A tryptophan on a helix, flanked by a tyrosine and an arginine, marks the site that a nanobody is modelled to cover on a bacterial ester cyclase. Helical glutamates and nearby strands and loops complete the surface.

Target sequence: MESRRKRIVREFYEQVWDRQVVQLLPSMFHSEFTFRSSLNCTLVGYEEFSRYVQWLTSTLGDYATEIREVIEEGAQVCAKLRFEGEHRKVFFGHAPSNQRVWWDGVAIFTFDEDLVRDLWVLGDVYGLTRRMGGLSDAIEFTRSRGRSDKA

Starting nanobody: QVQLVESGGGLVQPGGSLRLSCAASGFTISGYAMGWYRQAPGKQRELVARFSFIGFAFYADSVKGRFTISGDNAKNTVYLQMNSLKPEDTAVYYCNALRGMSAADTELEQYWGQGTQVTVSS

The structures here are computed, and so is every effect on binding; nothing is measured. Numbering runs sequentially along each chain, not by an antibody scheme.

At the start, the binder's CDR2 loop lies against the helix bearing target Glu48, Arg51 and Trp55, while CDR3 reaches the strands bearing target Thr42 and Trp120. Each trial changes the binder in the best design so far, called the reference, and is compared with it.

What follows from arginine in place of Gly55, leucine in place of Phe56 and threonine in place of Gly100? In CDR2, Gly55 grazes target Trp55, and Phe56 rests against target Leu43, Arg51, Tyr52 and Trp55. In CDR3, the Gly100 backbone hydrogen-bonds to target Thr42.

Prediction: The variant is a poorer predicted binder. It cannot be placed reliably on the target, so its contacts are unknown. Losing the aromatic ring may matter, but the three changes cannot be separated.

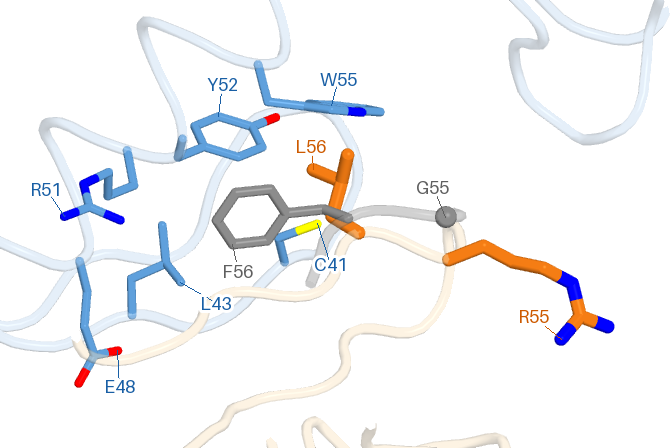
Leucine in place of Phe56 and arginine in place of Gly55, with old side chains gray, new ones orange, and target residues including Tyr52 and Trp55 blue. Here and below, any dashes link polar atoms that lie close in one sampled model; the discussion ignores those that don't recur across predictions.

Arg50 in the binder's CDR2 forms a salt bridge with target Glu48. How does tyrosine in place of Arg50 fare?

Prediction: This change is expected to reduce affinity. No dependable arrangement of the complex emerges, plausibly because neutral tyrosine cannot supply the charge that pairs with the glutamate.

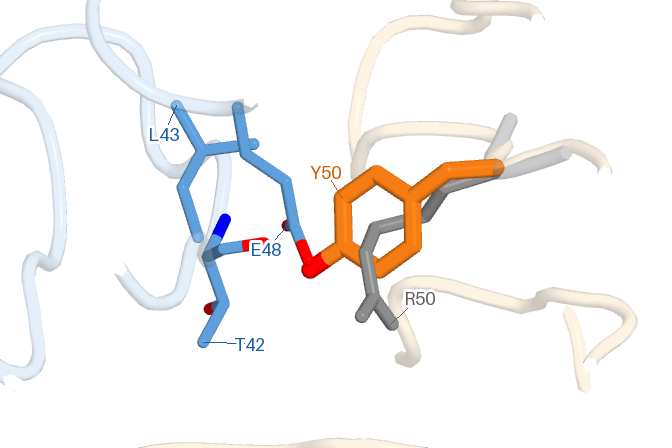
Tyrosine in place of Arg50, with target Thr42, Leu43 and Glu48.

What about histidine in place of Arg50, at the same salt bridge to target Glu48?

Prediction: The design is predicted to bind worse, and its placement is uncertain. Histidine is shorter than arginine and mostly uncharged at neutral pH. Both replacements suggest that this position needs a long, positive side chain.

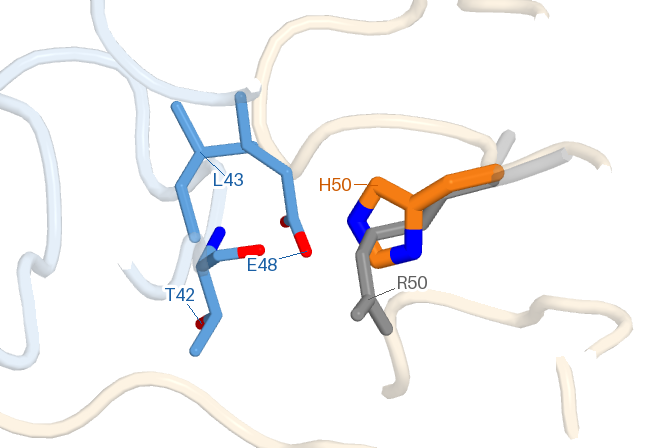
Histidine in place of Arg50, beside target Thr42, Leu43 and Glu48.

What is the effect of leucine in place of Ile54, lysine in place of Phe56 and serine in place of Thr106? Ile54, in CDR2, meets target Leu39, Cys41, Trp55 and Phe92, and Phe56 lies against the helix. Thr106, in CDR3, only brushes target Gln76, Thr110 and Asp118.

Prediction: Together the changes are predicted to be harmful. There is no trustworthy structure to inspect. A charged lysine in a largely hydrophobic patch is a reasonable suspect, though it is not tested alone.

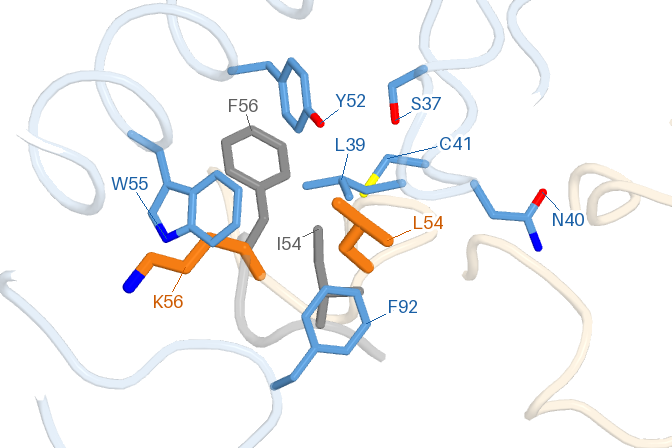
Leucine in place of Ile54 and lysine in place of Phe56, with target Leu39, Trp55 and Phe92.

Phe58 of CDR2 lies across target Glu47, Glu48 and Arg51. What does glutamate in place of Phe58 do among these charges?

Prediction: It makes a poorer predicted binder, with no settled position on the target. The ring probably covers the nonpolar stems of these side chains, whereas glutamate offers less surface and brings negative charge near the target's own.

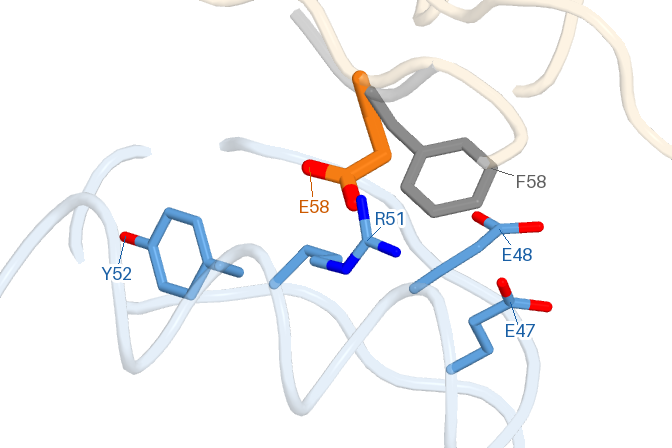
Glutamate in place of Phe58, with target Glu47, Glu48 and Arg51.

How does the binder respond to isoleucine in place of Phe56, glutamate in place of Tyr59 and histidine in place of Leu98? Phe56 contacts the helix and target Leu43, its CDR2 neighbour Tyr59 skims target Arg51, and Leu98 in CDR3 leans on target Thr42.

Prediction: The combination is expected to reduce affinity. Its binding geometry is unresolved. Each change removes aromatic or hydrophobic surface, so any of them could contribute.

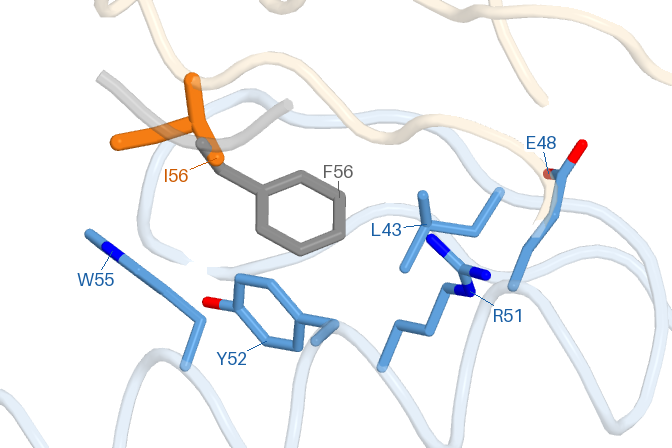
Isoleucine in place of Phe56, with target Leu43, Tyr52 and Trp55.

What if the only change is valine in place of Phe56, the ring touching target Leu43, Arg51, Tyr52 and Trp55?

Prediction: Valine is predicted to be harmful, and no reliable complex results. This trial isolates the position and suggests that hydrophobic character is not enough: a small branched side chain probably cannot span the patch that phenylalanine covers.

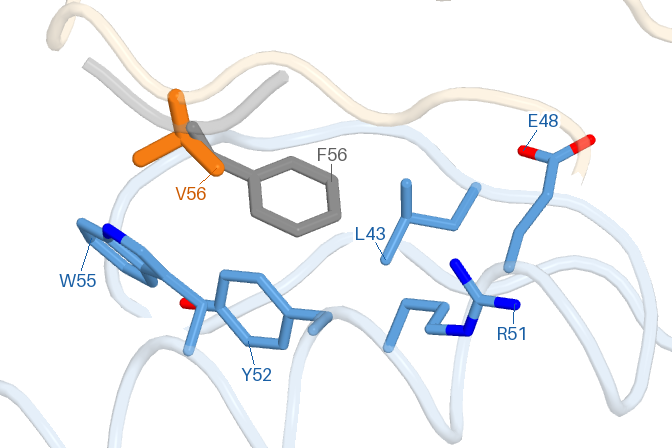
Valine in place of Phe56, with target Leu43, Arg51, Tyr52 and Trp55.

In CDR3, Ala103 sits against target Trp120. What comes of proline in place of Ala103?

Prediction: This design is a better predicted binder and becomes the reference. Proline itself makes no consistent contact, but the binder shifts, bringing its Ser52 against target Cys41 and its Ile54 against target Tyr52. Proline restricts the backbone, so the benefit may arise indirectly from the loop's shape.

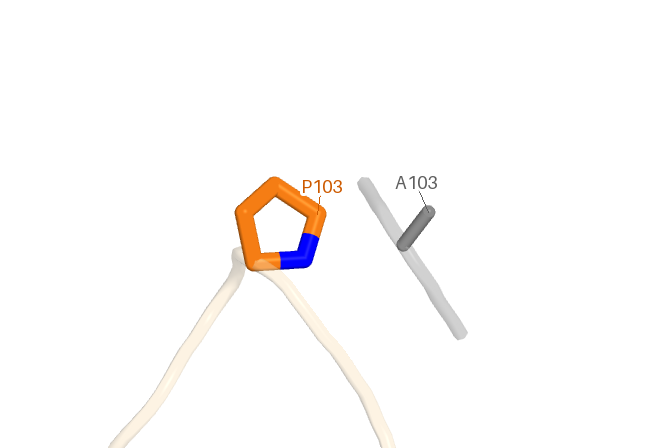
Proline in place of Ala103, with no target residue near enough to be drawn.

How does asparagine in place of Phe58 compare with the ring lying over target Glu47, Glu48 and Arg51?

Prediction: The variant is predicted to bind far worse and finds no convincing fit. Asparagine is neutral, so charge repulsion cannot explain both results at this position. Loss of the broad ring is the likelier common cause.

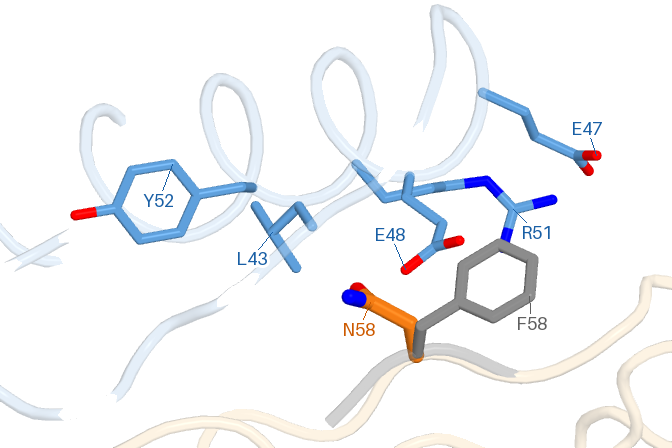
Asparagine in place of Phe58, near target Glu47, Glu48 and Arg51.

Ser52 in the binder's CDR2 now touches target Cys41. What happens with leucine in place of Ser52?

Prediction: Leucine is expected to reduce affinity sharply. The complex is too uncertain to show why. Its branched, wholly nonpolar side chain may fit poorly where serine offers a hydroxyl.

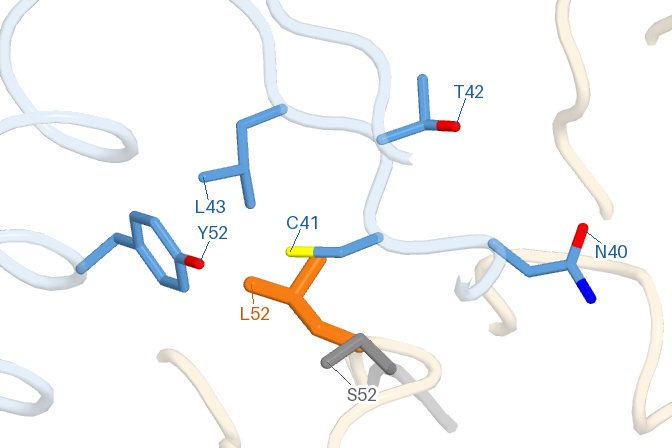
Leucine in place of Ser52, with target Cys41, Thr42 and Leu43.

What results from serine in place of Ala33, tryptophan in place of Phe53 and valine in place of Ile54? Ala33 in CDR1 contacts target Thr42. In CDR2, Phe53 grazes target Leu39 and Asn40, while Ile54 nestles among target Leu39, Cys41, Tyr52, Trp55 and Phe92.

Prediction: The set is predicted to be helpful, and all three changes enter the reference. Ser33 keeps the contact with target Thr42 and hydrogen-bonds to its backbone, while Trp53 only brushes target Asn40. Val54 meets target Leu39, Trp55, Phe91 and Phe92, with a backbone-to-backbone hydrogen bond to the last.

As the binder shifts, its Met101 gains target Arg36, Ser37 and Ser38, and its Lys64 is no longer near the like charge of target Arg51. The added bonding and packing may explain the gain, but no single change can be credited.

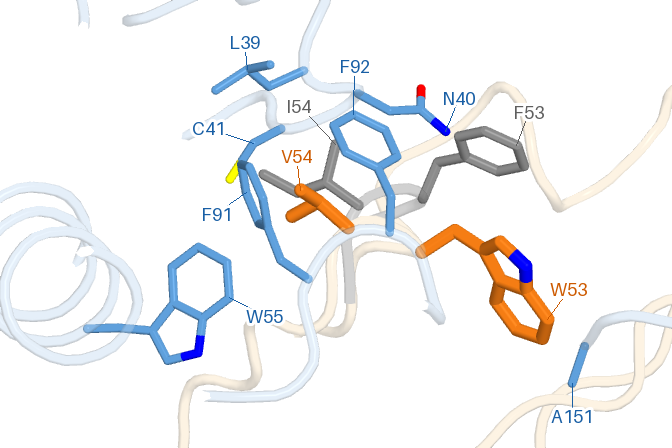
Valine in place of Ile54 and tryptophan in place of Phe53, with target Asn40, Trp55, Phe91 and Phe92.

Arg99 in CDR3 has no lasting contact with the target. What does glycine in place of Arg99 do?

Prediction: It is expected to enhance affinity greatly, and it is carried forward. The binder moves, yet Gly99 only skims target Arg36 and Thr42, so direct contacts do not explain the result. Removing bulk or freeing the backbone may let CDR3 settle more closely.

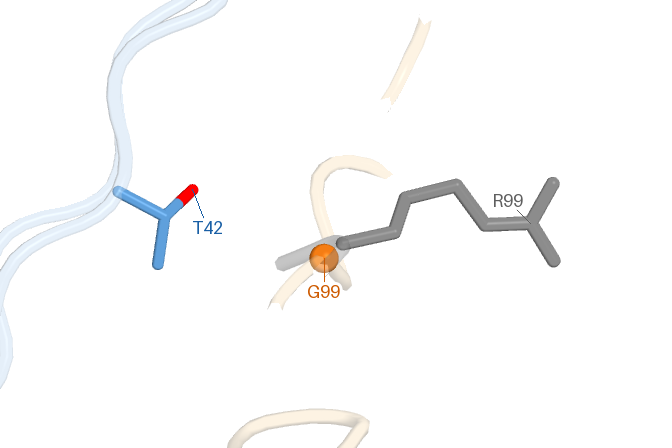
Glycine in place of Arg99, beside target Thr42.

How does tyrosine in place of Ser52 fare, where the binder's serine rests on target Cys41?

Prediction: The design is predicted to bind better and becomes the reference. Binder Tyr52 lies along target Cys41, Thr42 and Leu43 and hydrogen-bonds to target Glu48. In the shifted complex, binder Val54 trades its packing against target Phe91 and Phe92 for target Cys41 and a backbone bond with Asn40, while binder Phe56 leaves target Leu43.

Size alone therefore seems not to explain the leucine result. A flat ring tipped with a hydroxyl may suit this space, although the intervening changes could also have made room.

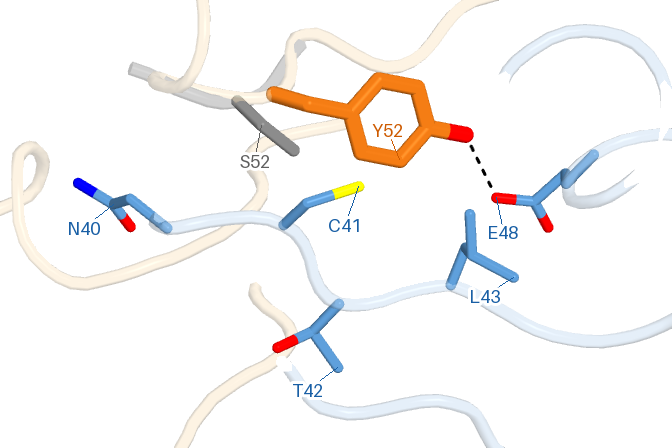
Tyrosine in place of Ser52, with target Cys41, Thr42, Leu43 and Glu48.

Gly99 of CDR3 now lightly touches target Thr42. What follows from tyrosine in place of Gly99?

Prediction: This is a far poorer predicted binder. Tyr99 merely grazes target Asn40 and Thr42, and the binder shifts. Its Trp53 gains contact with target Phe92 and hydrogen bonds to the backbone of target Leu39 and Asn40. However, binder Trp53 and Val54 lose their backbone-to-backbone bonds with target Asn40, and binder Met101 leaves target Arg36. As with arginine, bulk here may hinder the seating of neighbouring loops.

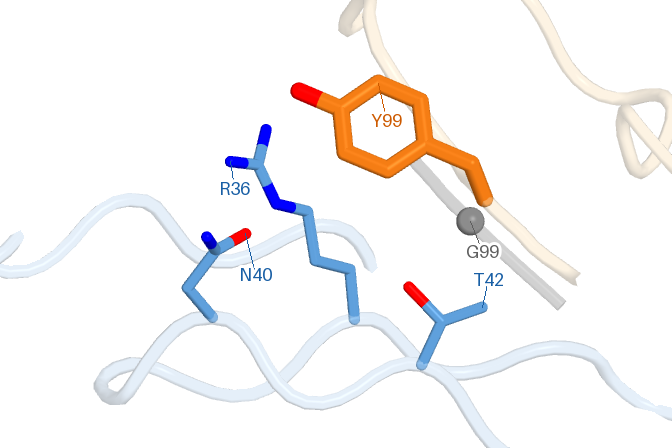
Tyrosine in place of Gly99, with target Arg36, Asn40 and Thr42.

In CDR1, Gly31 makes glancing contact with target Asn40. What is the effect of leucine in place of Gly31?

Prediction: The change is predicted to be harmless but brings no clear gain, so the reference keeps glycine. Leu31 also just brushes target Asn40, suggesting that the added side chain finds little to engage.

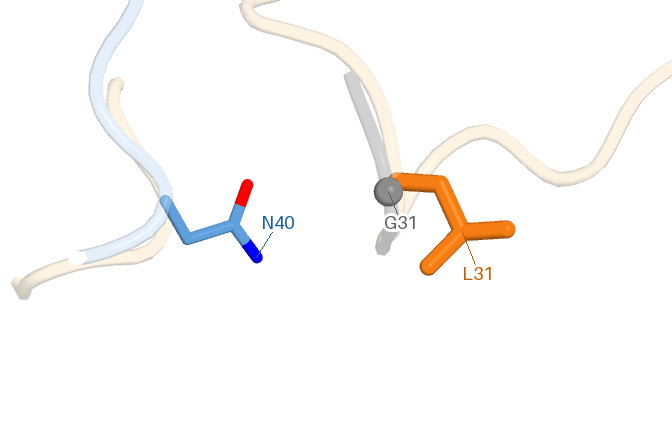
Leucine in place of Gly31, beside target Asn40.

The best design overall, a far better predicted binder than the start, carries Ser33, Tyr52, Trp53, Val54, Gly99 and Pro103.

Its sequence: QVQLVESGGGLVQPGGSLRLSCAASGFTISGYSMGWYRQAPGKQRELVARFYWVGFAFYADSVKGRFTISGDNAKNTVYLQMNSLKPEDTAVYYCNALGGMSPADTELEQYWGQGTQVTVSS

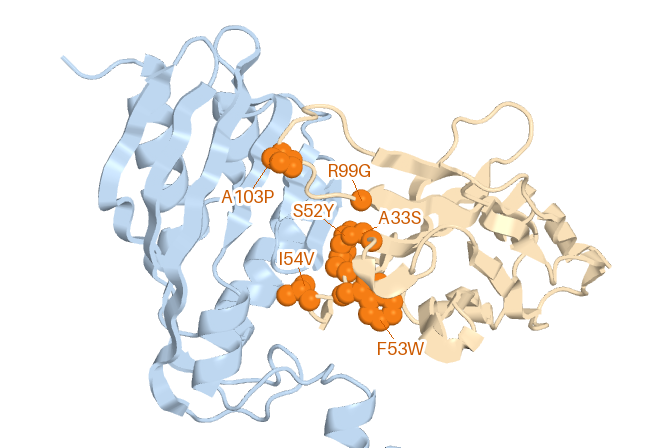
The whole final complex, with the target pale blue, the binder pale orange and side chains that differ from the start as orange spheres.

Against this target's helix, the predictions favor aromatic rings at binder positions 56 and 58, with Arg50 and Tyr52 of the binder both engaging target Glu48. Along target residues 39 to 44, they favor a compact hydrophobic residue at binder position 54, backbone pairing with target Asn40, and binder Ser33 and Leu98 against target Thr42, though none of these is tested alone. In CDR3 they favor glycine at 99 and proline at 103, in a loop that lays Met101 across target Arg36, Trp120 and Leu122. They disfavor losing the positive charge at binder position 50, smaller or polar replacements for the rings at 56 and 58, leucine at 52, and bulk at 99.